# Fitting a nanobody to the RQC P-site tRNA stabilizing factor

The site on this bacterial protein, the RQC P-site tRNA stabilizing factor, poses a mixed chemical problem. Hydrophobic side chains lie among acidic and basic ones, so a binder must cover greasy surface while accommodating charges of both signs. Here the binder is a nanobody, changed in steps that are each compared with the reference, the best design so far. All structures and changes in binding are computed predictions, unconfirmed by measurement.

Target sequence: MRLDKFLKVSRLIKRRTVANEACDAGRVLVNGKPAKASVKVKIGDVIEIQFGTKTVKVEVLDLQDTTKKEEAKDLFRYL

Starting nanobody: QVQLVESGGGLVQAGGSLRLSCAASGFTVEDVPVRWYRQAPGKEREWVAAIPKIGSITYYADSVKGRFTISRDNAKNTVYLQMNSLKPEDTAVYYCNVRHRPGKSSSEDYWGQGTQVTVSA

This is the structural model for those sequences.
Amino acid sequence: MRLDKFLKVSRLIKRRTVANEACDAGRVLVNGKPAKASVKVKIGDVIEIQFGTKTVKVEVLDLQDTTKKEEAKDLFRYL
Amino acid sequence: QVQLVESGGGLVQAGGSLRLSCAASGFTVEDVPVRWYRQAPGKEREWVAAIPKIGSITYYADSVKGRFTISRDNAKNTVYLQMNSLKPEDTAVYYCNVRHRPGKSSSEDYWGQGTQVTVSA
């Protein structure tokens, strides 16, 4: 699953185009390194996202492609 | 009601093998992703392997890839971690973990008590 798709499906970033732009701006780190939107996400990856003044850090738990809000919460855990 | 019990740890020489078991109760192991973690003395807990609820694709940390295999036996409601070519660096307490929604809207994380693996040079 692409990083930009994972960010959208997990609802960490609601729009895929916004997720793509965040990756291009270097605001998304995967395992401590800035990552392109096209990077394939793996279970166990640590994703760090800069939301203006706030930074969010998560561990990837699952790669299910879901549209359900409650299932989106199951894809990651906050660190 | 939800419980995970790890077993199969022990002392083994470098190059040896062990199979860890994670016996689950209170839920069906097929219905959720199951993950293995380990924690060595003085270090943070690290992710090792995962088996998703559907499909044949399994995931491994780079440090164990090619040496460890995660599998599931649905009849026994148990997940296994086969550890081959063990190194002293693999010495740790090994834990299994699930996120499960026990008939309610919120999911919870469940951990076992762990099983000690010690690899001597």

Residues are numbered sequentially along each chain, without an antibody numbering scheme.

## The three binding loops

The predicted effect of the first substitution, K53R, on binding is neutral. Lys53 in CDR2 only grazes the target's Gln64, and arginine does the same. Exchanging two long cations at so marginal a contact changes little, and lysine stays.

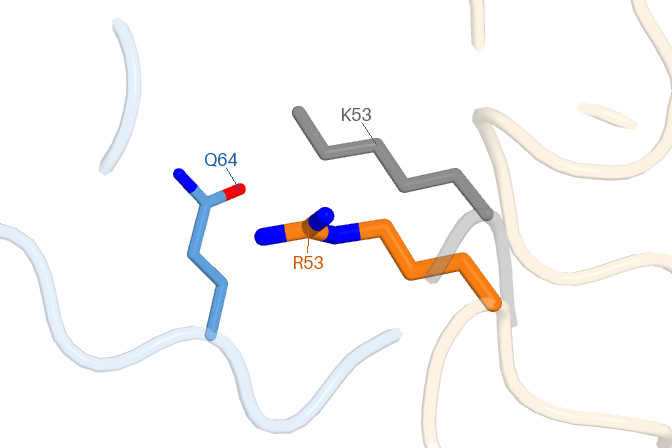
K53R beside Gln64, with the old side chain gray, the new one orange and target residues blue. These views use one predicted model apiece and draw its polar contacts as dashes; the text goes by what most predictions agree on, which may be fewer bonds.

There is reason to expect that R101H makes binding weaker. Arg101 in CDR3 lies against the target's Glu70, hydrogen-bonds to its backbone and forms a salt bridge with the target's Asp74. With histidine, the nanobody has no reliably modelled placement. Shorter and mostly uncharged, histidine is probably a poor stand-in at this acidic helix.

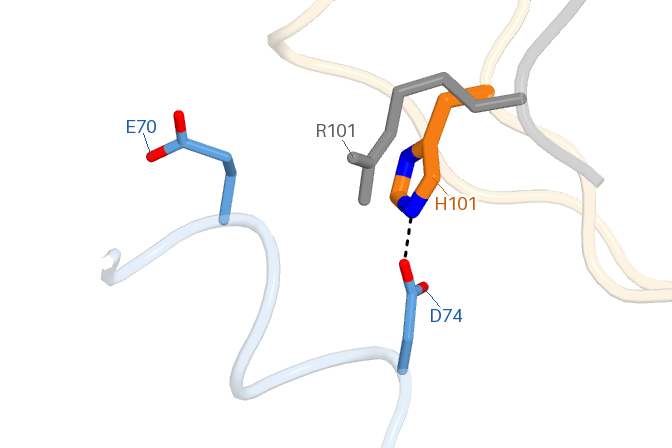
R101H with target residues Glu70 and Asp74.

Variant P33Y is predicted to be strongly affinity-lowering. Pro33 in CDR1 rests against the target's Asp62, whereas the tyrosine variant yields no trustworthy complex. A bulky ring may simply not fit here.

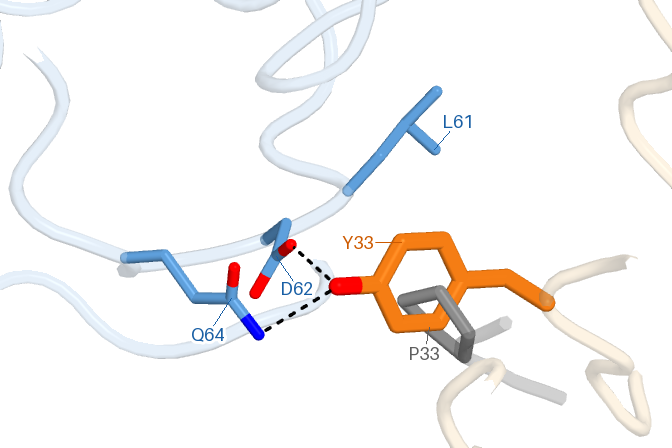
P33Y with target residues Leu61, Asp62 and Gln64.

## CDR3 and the target's charged face

The computed effect of D109T on binding is strongly negative. The nanobody's Asp109 forms a salt bridge with the target's Arg77, which neutral threonine cannot do, and the variant's placement is uncertain. The acid may also offset the nanobody's Arg35 and Arg99, both close to that target arginine.

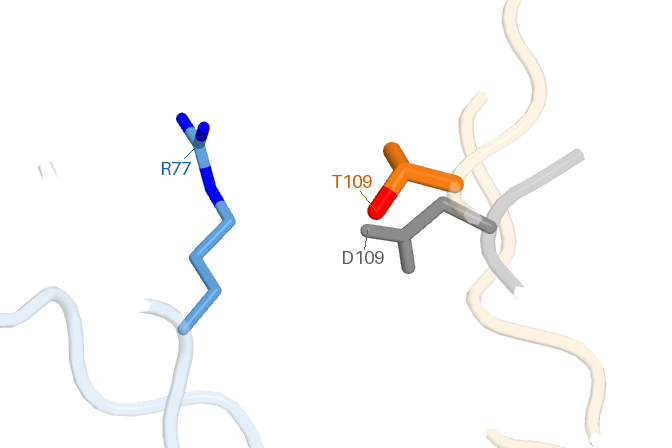
D109T with target residue Arg77.

R99S is expected to make binding much weaker. The nanobody's Arg99 lies against the target's Leu61 and Asp74 and hydrogen-bonds to the backbone of Lys73 and Phe76. Serine leaves no convincing bound arrangement. Arginine's reach and hydrogen-bond donors apparently outweigh any repulsion from the target's Arg77.

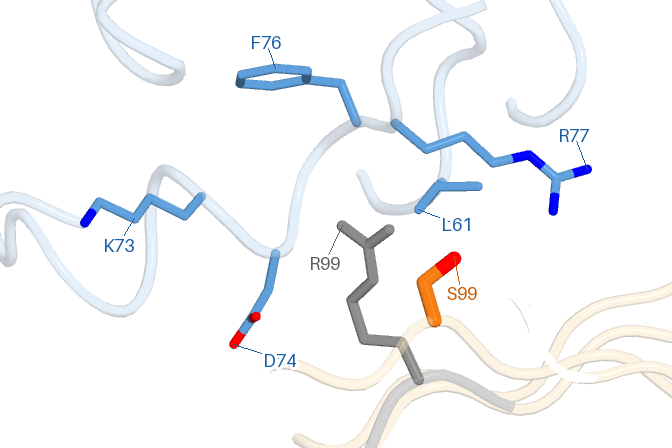
R99S with target residues Leu61, Lys73, Asp74, Phe76 and Arg77.

The variant combining N97L, R99K, S105H and S107N is predicted to be strongly affinity-lowering. In the reference, Asn97 hydrogen-bonds to the target's Arg77, Ser107 does so to Asp74, and Ser105 only brushes Glu70. Leucine has no polar side-chain group, and lysine lacks arginine's broad, flat tip. Either could matter, but with no dependable model and four simultaneous changes, none can be singled out.

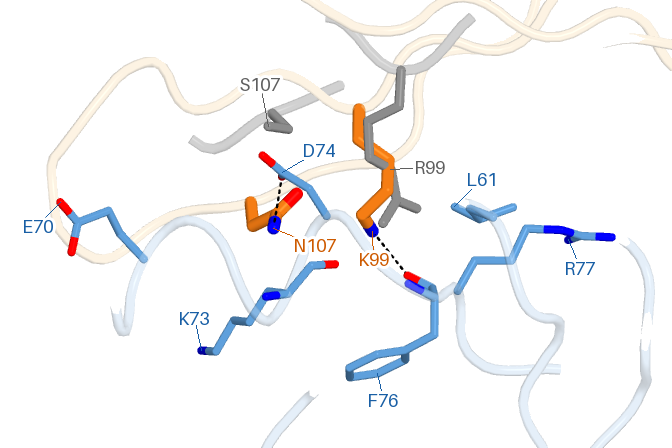
R99K and S107N with target residues Leu61, Glu70, Lys73, Asp74, Phe76 and Arg77.

## CDR1, CDR2 and their neighbours

The modelled effect of D31S on binding is neutral. Neither aspartate nor serine at this CDR1 position keeps hold of the target, so the charge seems to matter little. The reference is still the starting design.

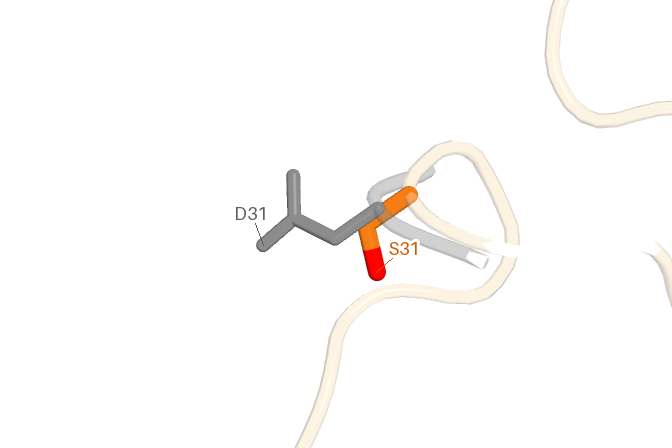
D31S, with no target residue close enough to be drawn.

There is reason to expect that P33G, K53Y, Y59P and S107I together make binding much weaker. They replace the residues touching the target's Asp62, Gln64 and Asp74, along with CDR2's Tyr59, which covers the target's Ile43 and Leu63. Proline removes that aromatic cover, and isoleucine cannot make Ser107's hydrogen bond. The variant cannot be placed with confidence, and the individual contributions are unknown.

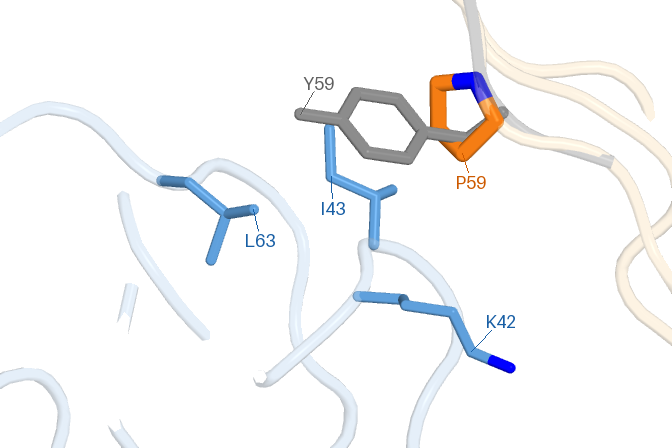
Y59P, laid onto the earlier design's pose, with target residues Lys42, Ile43 and Leu63.

Variant Y59F is computed to be strongly affinity-lowering. It removes only the hydroxyl from the ring that lies on the target's Ile43 and Leu63, yet no credible complex emerges. That hydroxyl has no identified hydrogen bond to the target, so the contacts do not explain the size of the loss.

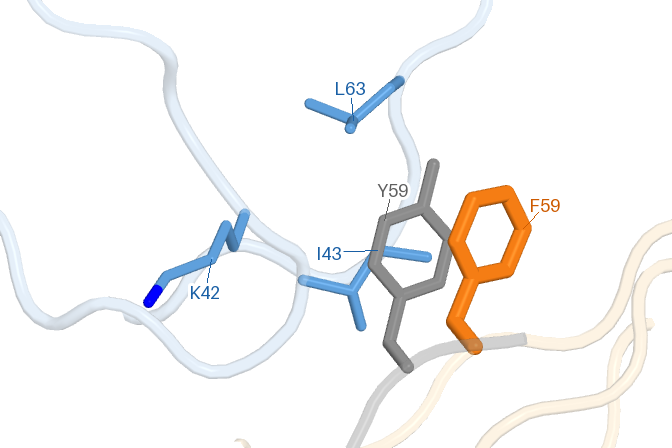
Y59F with target residues Lys42, Ile43 and Leu63.

The predicted effect of P33A on binding is positive. Alanine rests against the target's Asp62 just as proline does, so no new contact at this position accounts for the gain. Considered alongside the tyrosine result, it suggests a tight space where a methyl group, or a freer backbone, sits more comfortably. This variant becomes the reference.

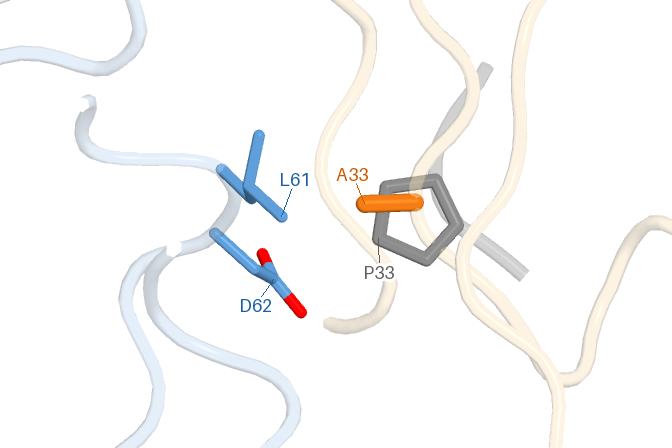
P33A with target residues Leu61 and Asp62.

Combining A33K, Y59S, R99K and R101Y is expected to make binding much weaker. The step puts a long side chain beside the target's Asp62 and strips away the ring that now covers its Lys42, Ile43 and Leu63. It also replaces both CDR3 arginines that grip the target's backbone. No reliable placement results, and any of these changes could contribute.

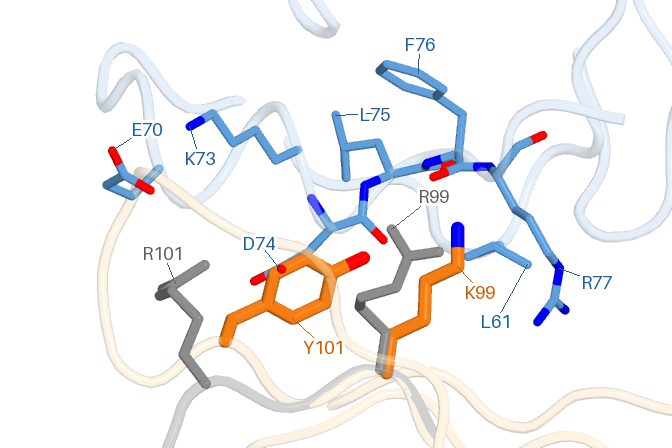
R99K and R101Y, laid onto the earlier design's pose, with target residues Leu61, Glu70, Lys73, Asp74, Leu75, Phe76 and Arg77.

Variant I57E is predicted to be affinity-enhancing. Neither isoleucine nor glutamate at this CDR2 position makes a lasting contact with the target, so the contacts leave the gain unexplained. An indirect effect on the loop or on overall charge is possible. Glu57 joins Ala33 in the reference.

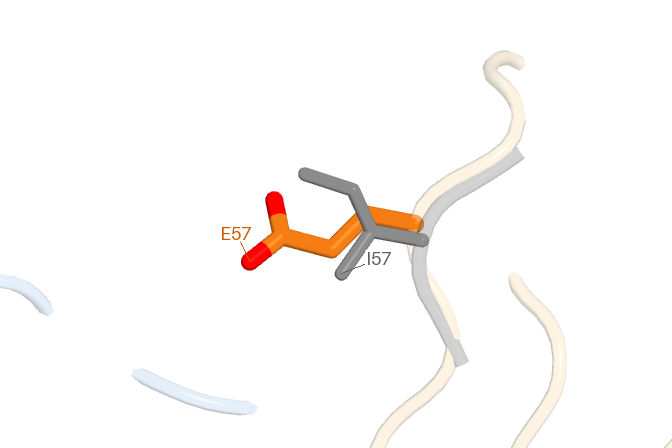
I57E, with no target residue close enough to be drawn.

## Around the target's Arg77 and Ile43

The computed joint effect of E30S, N97E, K104S and S105G on binding is positive. In CDR3, Asn97's hydrogen bond to the target's Arg77 becomes a salt bridge from Glu97, giving that arginine a second acidic partner alongside Asp109. The other three positions make no persistent target contact before or after. The salt bridge is a plausible cause, but no variant isolates it. All four substitutions are carried forward.

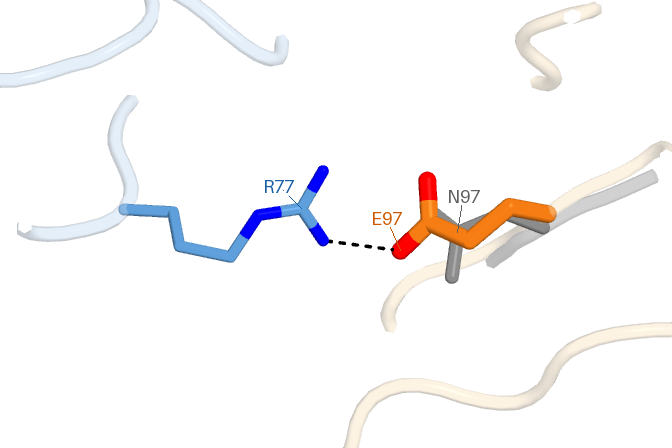
N97E with target residue Arg77.

There is reason to expect that R99Y makes binding much weaker. The reference's Arg99 still touches the target's Leu61 and Asp74 and bonds to the backbone of Lys73 and Phe76, while the tyrosine variant has no well-supported placement. Since serine fares similarly, bulk alone seems insufficient, and the flexible chain with its charged tip is probably what suits this spot.

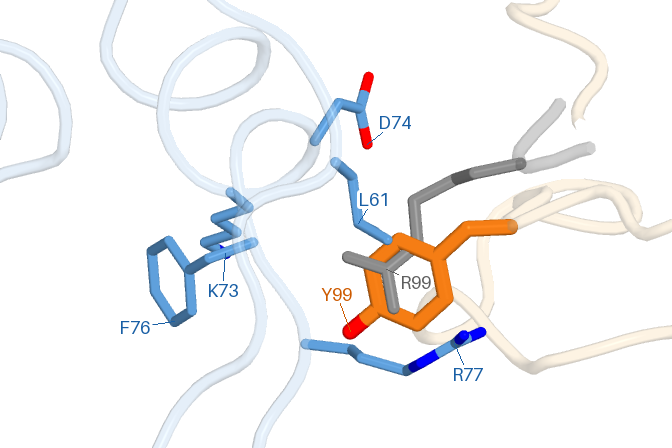
R99Y with target residues Leu61, Lys73, Asp74, Phe76 and Arg77.

Variant Y59W is modelled as affinity-lowering. Tryptophan keeps tyrosine's contacts with the target's Lys42, Ile43 and Leu63, but the nanobody's Pro52 loses touch with Ile43. The larger ring may disturb the neighbouring packing. With phenylalanine also disfavored, the preference appears specific to tyrosine.

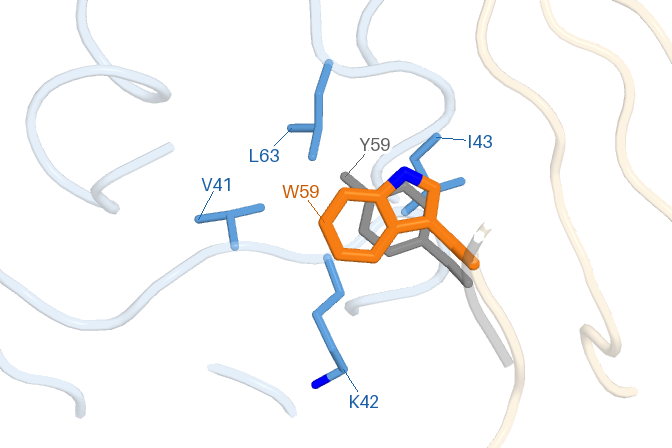
Y59W with target residues Val41, Lys42, Ile43 and Leu63.

The predicted effect of R101E on binding is negative. Glutamate makes no sustained target contact, giving up arginine's hold on the target's Glu70 and its salt bridge to Asp74. As with histidine, losing a long cation is the likely cost, and here the replacement also brings negative charge toward an acidic surface.

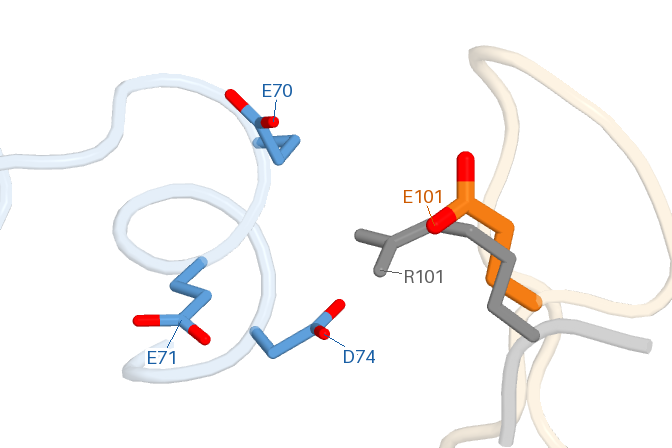
R101E with target residues Glu70, Glu71 and Asp74.

A50I is expected to make binding much weaker. Ala50 in CDR2 sits against the target's Ile43, and the isoleucine variant gives no dependable complex. The nanobody's Trp47, Pro52 and Tyr59 already surround that target residue, probably leaving no room for a branched side chain.

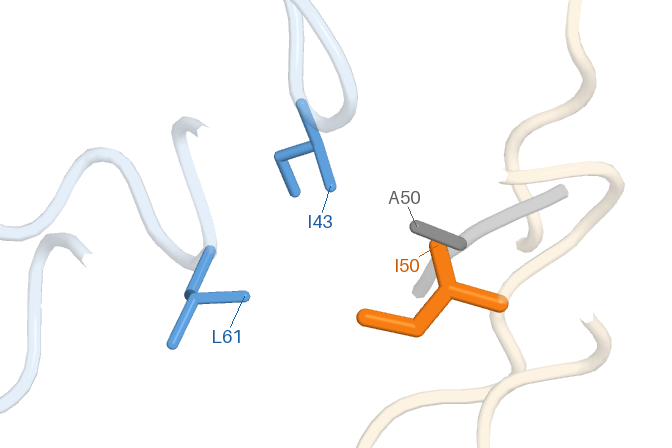
A50I with target residues Ile43 and Leu61.

## The whole interface

The best design carries E30S, P33A, I57E, N97E, K104S and S105G. It is predicted to bind far better than the starting nanobody, and its interface is modelled with confidence.

Final nanobody: QVQLVESGGGLVQAGGSLRLSCAASGFTVSDVAVRWYRQAPGKEREWVAAIPKIGSETYYADSVKGRFTISRDNAKNTVYLQMNSLKPEDTAVYYCEVRHRPGSGSSEDYWGQGTQVTVSA

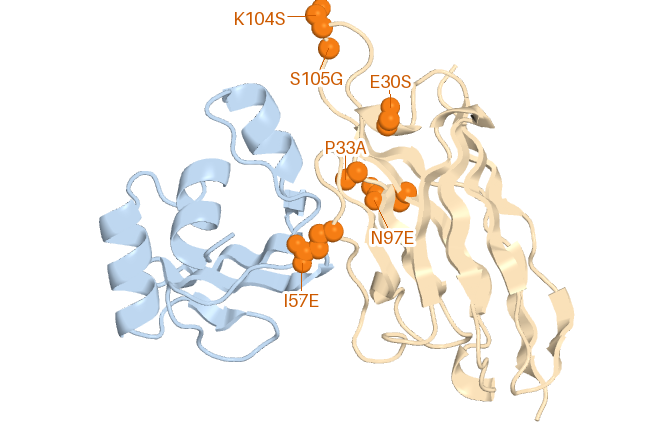
The whole final complex, with the target pale blue, the nanobody pale orange and side chains that differ from the start as orange spheres.

## What the target wants from a binder

On the charged face, the predictions favor arginine at nanobody positions 99 and 101, where long side chains reach the target's Asp74 and nearby backbone. Ser107 adds a hydrogen bond to Asp74. They also favor acidic partners for the target's Arg77: Asp109 is supported by a single substitution, and Glu97 only as part of a group.

Around the target's Ile43, they favor a close fit, with tyrosine at nanobody position 59 and alanine at 50. Alanine also suits position 33, against the target's Asp62. In the framework, Trp47 covers the target's Ile43 and Gly44, and Tyr37 hydrogen-bonds to its Glu59 and Arg77. These two are untested, as is the nanobody's Arg35, which touches Ile43 and Leu61. Glu57 is favored without a direct contact, while positions 31 and 53 tolerate the single changes tried.

The predictions argue against adding bulk at positions 33 and 50, replacing either CDR3 contact arginine, neutralizing Asp109, or exchanging Tyr59 even for another aromatic residue.